# Mutating a nanobody against SpoVG

The target is the DNA-binding cell septation regulator SpoVG from Eubacteriales.

Target sequence: MQITRVKVRLIPDKPRLKGLSSITLDGDLTINDIKIIQSDGRFFAEFPKHQFAKKNHLEYIVPLNPKTRHMIEGAILQEYWRAITKERDAAIHAG

Starting nanobody, numbered sequentially rather than by an antibody scheme: QVQLQESGGGLVQAGGSLRLSCAASGSTSNILVMGWYRQAPGKEREFVATITSGGRTVYADSVKGRFTISRDNAKNTVYLQMNSLKPEDTAVYYCAVLGPVPSGPGSFQTYWGQGTQVTVSS

Every structure and binding outcome here comes from prediction, and none has been measured.

## Trial 1

N30R/T50V/T52V/T110N probably impairs binding, and the predicted loss is large. In the starting binder, N30 rests on target H70, T50 hydrogen bonds to target Q78, T52 lies against target G74 and Q78, and T110 touches target W81. The variant has no reliable placement, so its contacts are unknown. Valine lacks the hydroxyl that threonine can offer Q78, but any of the four mutations could be responsible.

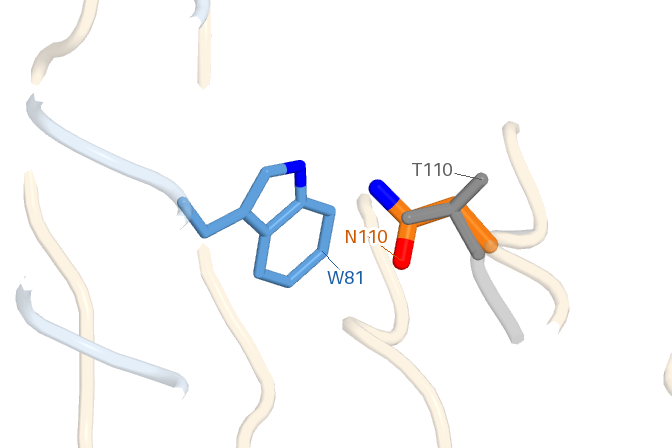
T110N beside target W81, with the variant overlaid on the earlier pose, the old side chain in gray, the new one in orange and the target in blue. Throughout, dashed lines are the polar contacts of just the one model drawn; a bond that most other predictions lack is treated as absent in the text.

## Trial 2

The A96F variant is a keeper, predicted to bind the target better. This CDR3 position contacts target W81 both before and after, and a phenyl ring plausibly covers more of the broad indole than a methyl group can. Nearby, binder Y37 gains a hydrogen bond to the W81 backbone. The gain comes even though binder V33 loses touch with target G74 and W81, and binder S103 gives up its hydrogen bond to target R42. A96F is carried forward.

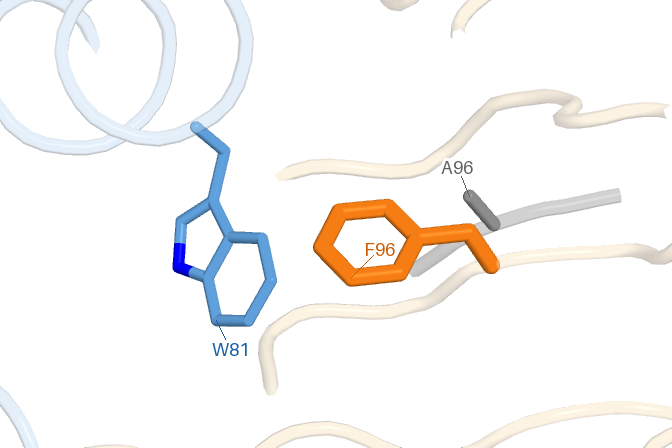
A96F next to target W81.

## Trial 3

With L32W, the binder may well bind much less avidly than the best design so far, according to the prediction. L32, in CDR1, fits against H70, E73 and G74 on the target's helix, whereas the tryptophan variant cannot be placed with confidence. Glycine leaves a shallow hollow on a helix surface, and the likely explanation is that leucine fits this one while a rigid indole is too large. L32 stays.

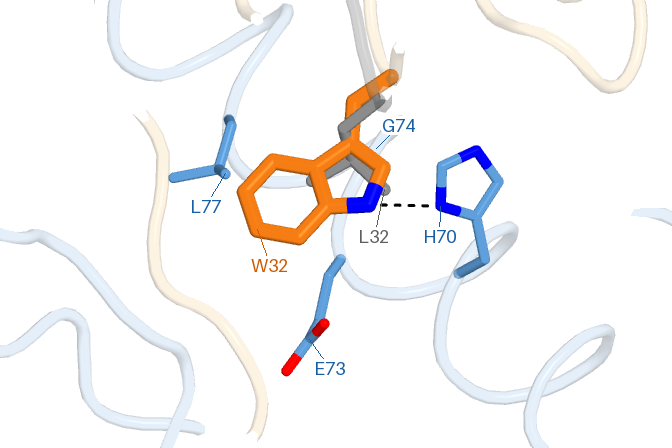
L32W with target H70, E73, G74 and L77.

## Trial 4

G106R probably makes no difference to binding, as the two designs are predicted to perform about equally. The CDR3 glycine only grazes target F44 and E73. Arginine reaches target R69, which adds contact but brings positive charges together, and these effects may cancel. The mutation is not adopted.

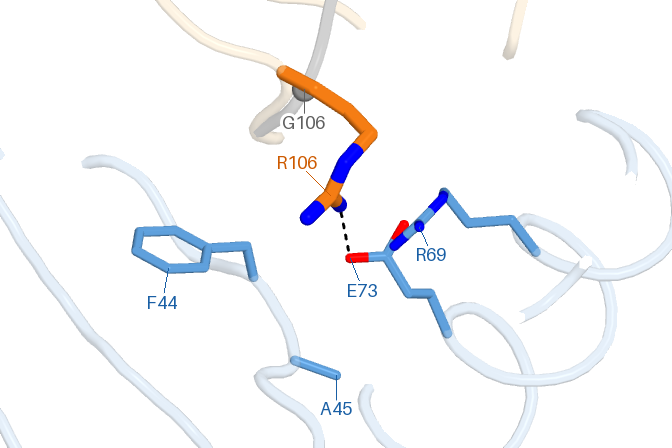
G106R among target F44, A45, R69 and E73.

## Trial 5

The N30S/R56G/S107P/F108L variant is one to drop, with far worse predicted binding. In the best design so far, binder N30 touches target H70, while binder R56 hydrogen bonds with target Q78 and the I3 backbone and leans on A75. In CDR3, S107 hydrogen bonds to target R42, and F108 pairs its backbone with that of target F43.

No dependable complex emerges for the variant. Glycine removes the long reach of R56, and proline could distort the backbone beside the F43 pairing, but their effects cannot be separated.

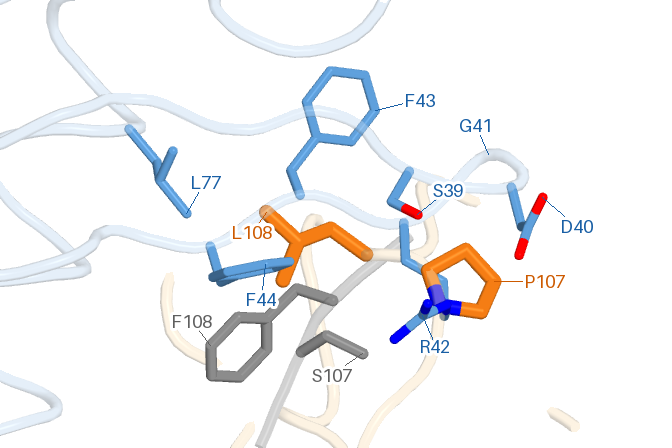
F108L and S107P overlaid on the earlier pose, near target R42, F43, F44 and L77.

## Trial 6

With V33H/T50L/V101E/S107Y, the binder may well hold the target far less avidly, and the prediction gives it no settled position. Binder V33 and T50 both meet target Q78, while binder V101 and S107 meet target R42. Glutamate might seem a natural partner for that arginine, but it comes with three larger side chains, one of which removes the T50 hydroxyl. Crowding or lost hydrogen bonding could outweigh any attraction, and the set is discarded.

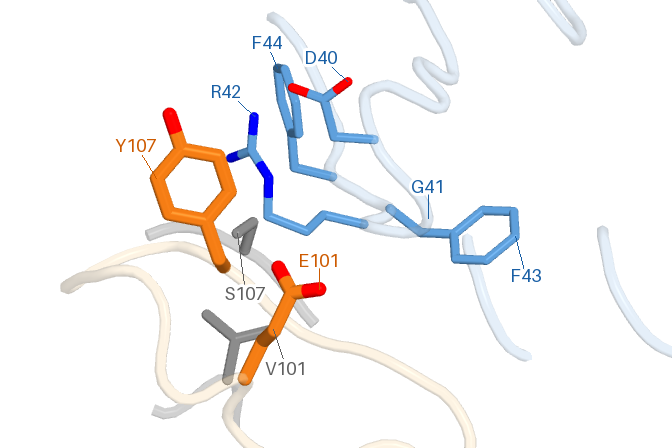
S107Y and V101E superposed on the earlier pose, beside target D40 through F44.

## Trial 7

L32I/R56S/G106F/F108L probably impairs binding, by a wide predicted margin. The mutations change the branching of binder L32 over target G74, shorten binder R56 near target I3 and A75, add bulk near target F44, and remove the aromatic ring of binder F108, which touches target E73. Without a trustworthy model of the bound variant, the contacts do not identify a cause. The A96F design remains the best so far.

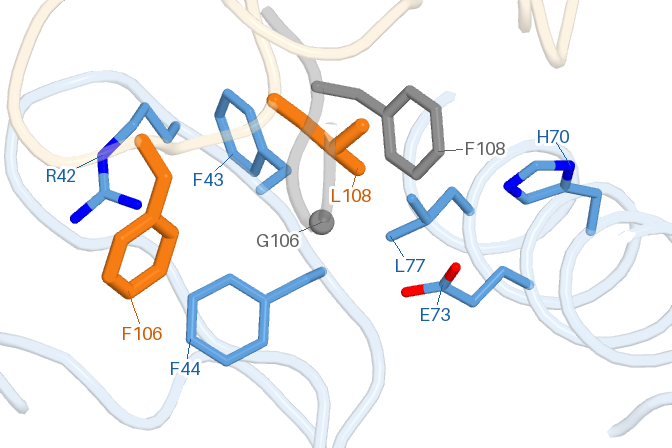
F108L and G106F laid onto the earlier pose, with target F43, F44, H70, E73 and L77.

## Trial 8

The T50S/T57S/V101M/G106L variant is dropped, as it is expected to bind much worse. Beforehand, binder T50 hydrogen bonds to target Q78, which binder T57 only brushes. Binder V101 rests on target R42, and binder G106 makes little contact. The variant's placement is uncertain. Serine keeps a hydroxyl at position 50, so that group alone does not protect this combination. The missing methyl groups or the larger CDR3 residues may be to blame.

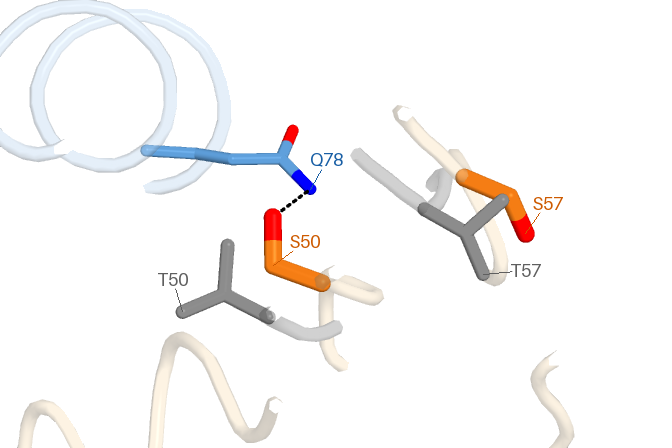
T50S and T57S near target Q78.

## Trial 9

With T52Y, the binder may well lose much of its predicted grip on the target. T52, in CDR2, sits against target G74 and Q78, and with tyrosine there the model finds no convincing complex. As with L32W, a single large aromatic residue facing G74 is enough to do the damage, which suggests that the binder approaches this part of the helix too closely for extra bulk. T52 is retained.

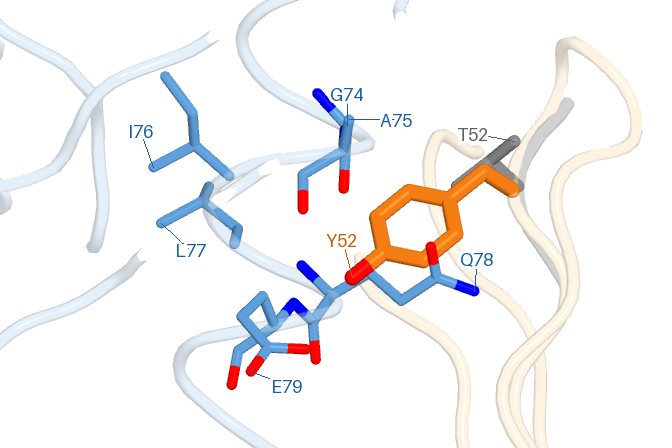
T52Y overlaid on the earlier pose, against target G74 through E79.

## Trial 10

V58L/P100K/G106R/F108Y probably improves binding, the prediction indicates. Binder Y108 keeps the backbone pairing with target F43 and the contact with E73, and adds a hydrogen bond to E73 and packing against L77. Binder R106 now forms a salt bridge with target E73 while lying along R69. Binder L58 touches target Q78 and R82 as valine did, binder K100 has no stable partner, and binder N30 slips off target H70.

A hydroxyl donor and a positive charge both suit the E73 carboxylate, making this the likeliest source of the gain. G106R was neutral alone, however, and no single mutation can take the credit. All four are carried forward with A96F.

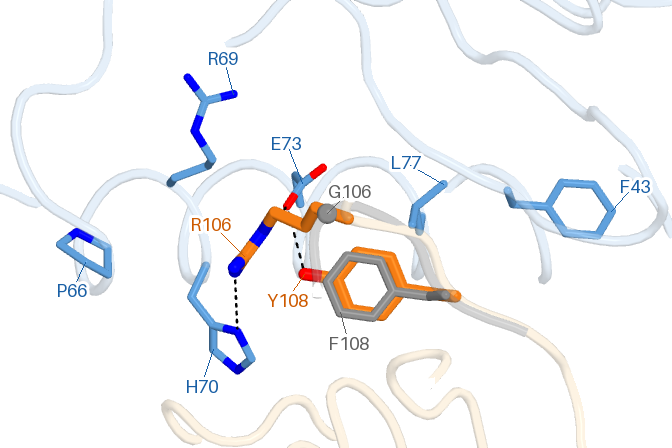
F108Y and G106R with target F43, R69, E73 and L77.

## Trial 11

The T52S/R56K/L58R/L98R variant is rejected, since its computed binding is far worse. Binder L98 lies on target L77 and W81, a hydrophobic patch where a charge would be costly to bury. Binder L58 adjoins target R82, which could repel another arginine. The milder mutations at 52 and 56 also alter residues that contact target Q78. These explanations remain inferences, because the variant has no reliable bound structure.

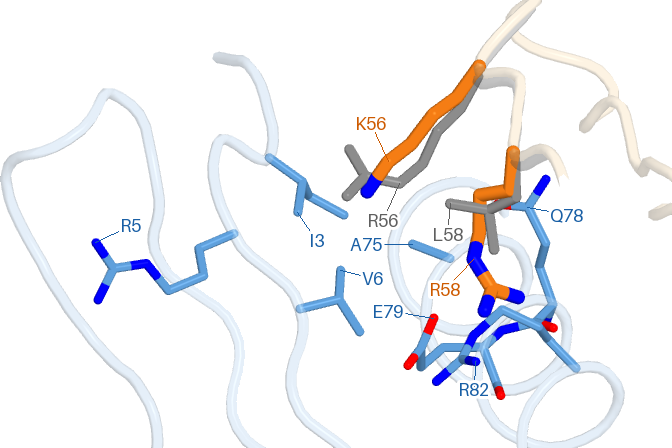
R56K and L58R superposed on the earlier pose, near target I3, A75, Q78 and R82.

## Trial 12

With S103Y, the binder may well bind much as before, with no clear predicted change. Serine and tyrosine alike only skim target R42 from this CDR3 position. The site seems peripheral enough to accept a ring without benefiting from it, and S103 stays.

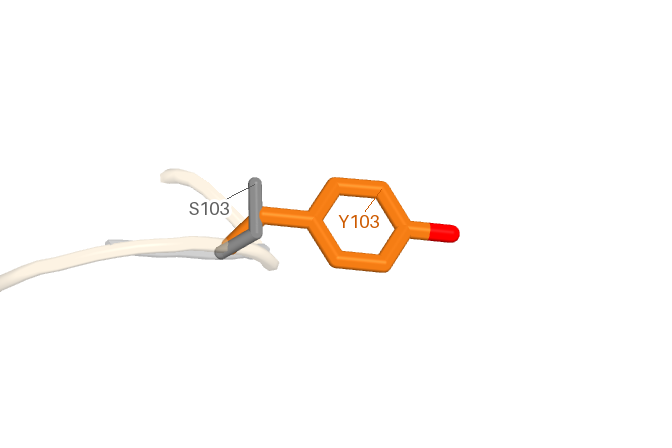
S103Y, with no target residue near enough to be drawn.

## Trial 13

L32M/Y108G probably impairs binding, and the modelled effect is large. Binder M32 still meets target E73 and G74 but loses H70. Binder G108 keeps the backbone bond to target F43 but loses the tyrosine's contacts with E73 and L77. Its neighbours suffer too: R106 loses its salt bridge to target E73 and its contact with R69, and S107 leaves target F44.

A new salt bridge from binder K100 to target E73 and a contact from binder R56 to target V6 do not compensate. Backbone pairing appears insufficient to preserve the loop's other contacts, although L32M may share the blame. Neither mutation is kept.

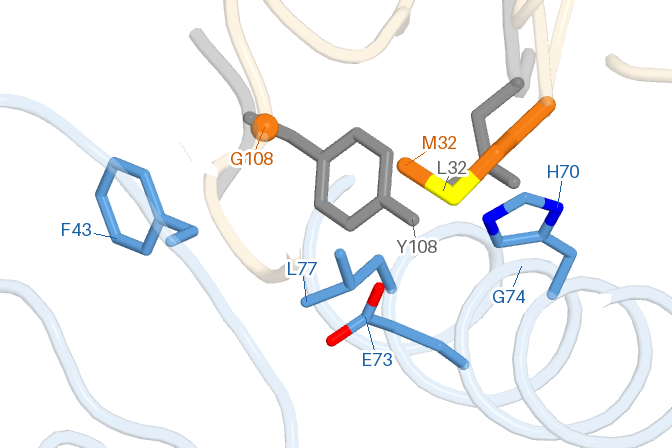
L32M and Y108G with target F43, H70, E73, G74 and L77.

## Trial 14

The L32T/L58Y variant is another to drop, predicted to bind far worse. Threonine is shorter and more polar than the leucine covering target H70, E73 and G74, while tyrosine is bulkier than the leucine beside target Q78 and R82. Either could spoil the fit, and the modelled complex is too uncertain to show which.

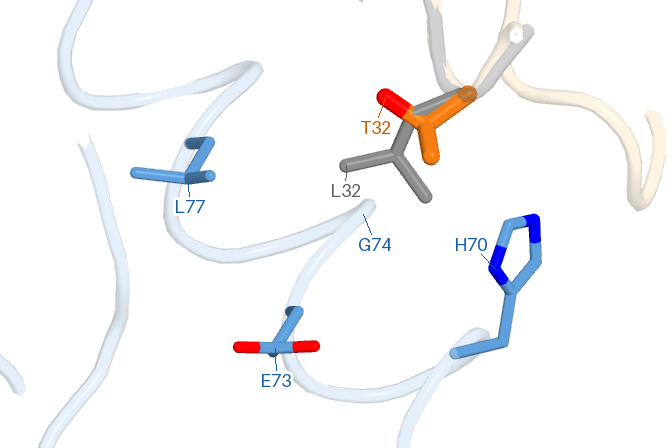
L32T laid onto the earlier pose, facing target H70, E73, G74 and L77.

## Trial 15

With L58T/F96A/R106Y/Q109K, the binder may well bind much less avidly, going by the prediction. Binder Y106 still touches target R69 but no longer engages E73. Binder A96 offers target W81 only a methyl group, undoing the helpful mutation of trial 2, although binder V33 and T50 now reach that ring. Binder T58 loses target R82 and scarcely meets Q78, while position 109 remains marginal beside target G41. Several losses plausibly add up, and the variant is set aside.

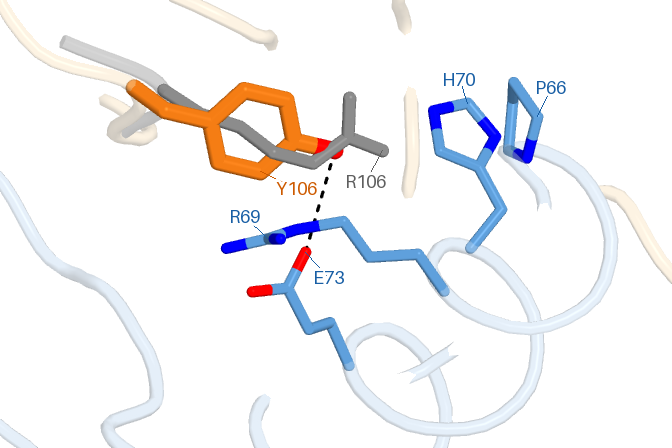
R106Y near target P66, R69, H70 and E73.

## Trial 16

N30L/T110A probably improves predicted binding. In the best design so far, binder N30 has no lasting contact, whereas leucine settles against target H70, presumably laying its nonpolar surface on the imidazole ring. Binder position 110 touches target W81 as either threonine or alanine. The restored CDR1 contact is the more visible change, but neither mutation is tested alone. Both are carried forward.

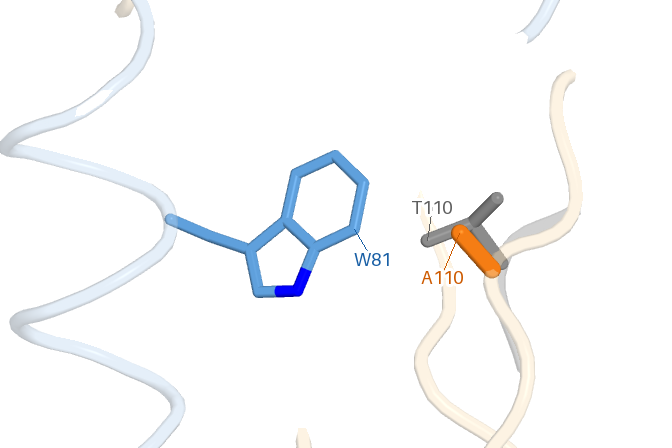
T110A beside target W81.

## Trial 17

The L30N/F96A/R106Y/S107A variant is dropped, as it is predicted to bind worse. Binder Y106 again forfeits the salt bridge to target E73, even as it removes a like charge beside R69. Binder A107 only brushes target R42, F43 and F44. Target W81 loses the phenyl ring at binder position 96 and its contact with binder A110.

There are gains too: binder N30 hydrogen bonds to target H70, and binder L32 and V33 reach target L77 and W81, respectively. Binder R56 trades its hydrogen bond to target I3 for another to Q78. Together these apparently fail to offset the losses.

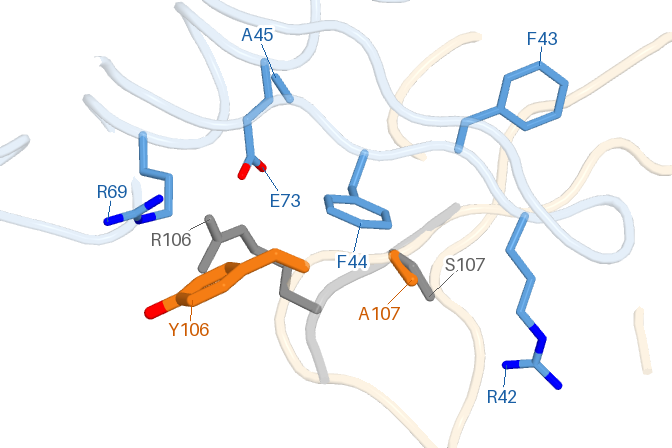
R106Y and S107A with target R42, F43, F44, R69 and E73.

## The best design and what SpoVG asks of a binder

The best design overall comes from trial 16. It carries N30L/V58L/A96F/P100K/G106R/F108Y/T110A, has a confidently modelled interface, and is predicted to bind far better than the starting nanobody.

Final sequence: QVQLQESGGGLVQAGGSLRLSCAASGSTSLILVMGWYRQAPGKEREFVATITSGGRTLYADSVKGRFTISRDNAKNTVYLQMNSLKPEDTAVYYCFVLGKVPSGPRSYQAYWGQGTQVTVSS

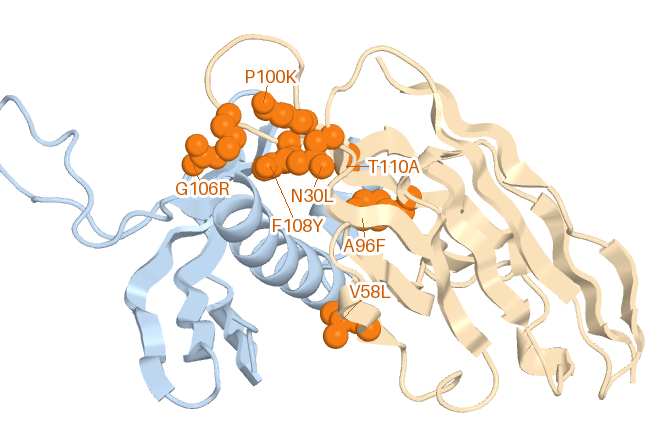
The whole final complex, with the target in pale blue, the binder in pale orange and the side chains that differ from the start as orange spheres.

The predictions favor hydrophobic cover for target L77 and W81, supplied by binder F96, L98 and A110. Phenylalanine at 96 is the only improvement isolated by a single mutation. The binder's framework extends the interface along the helix, with Y37 hydrogen bonding to the target's W81 backbone, F47 against target R82, and E44 in a salt bridge with target R88.

At target E73, they favor a positive charge at binder 106 together with an aromatic hydrogen bond donor at 108, whose backbone pairs with target F43. Along the helix, they favor leucines at binder 30, 32 and 58, compact threonines at 50 and 52 beside target Q78, and an arginine at 56 that reaches the target's I3 backbone. Most of these preferences rest on grouped mutations.

The clearest thing to avoid is a large aromatic residue at binder 32 or 52, opposite target G74. The predictions also disfavor combinations that replace binder L32, T50 or R56, remove the ring at 96 or 108, or put arginine at 58 and 98.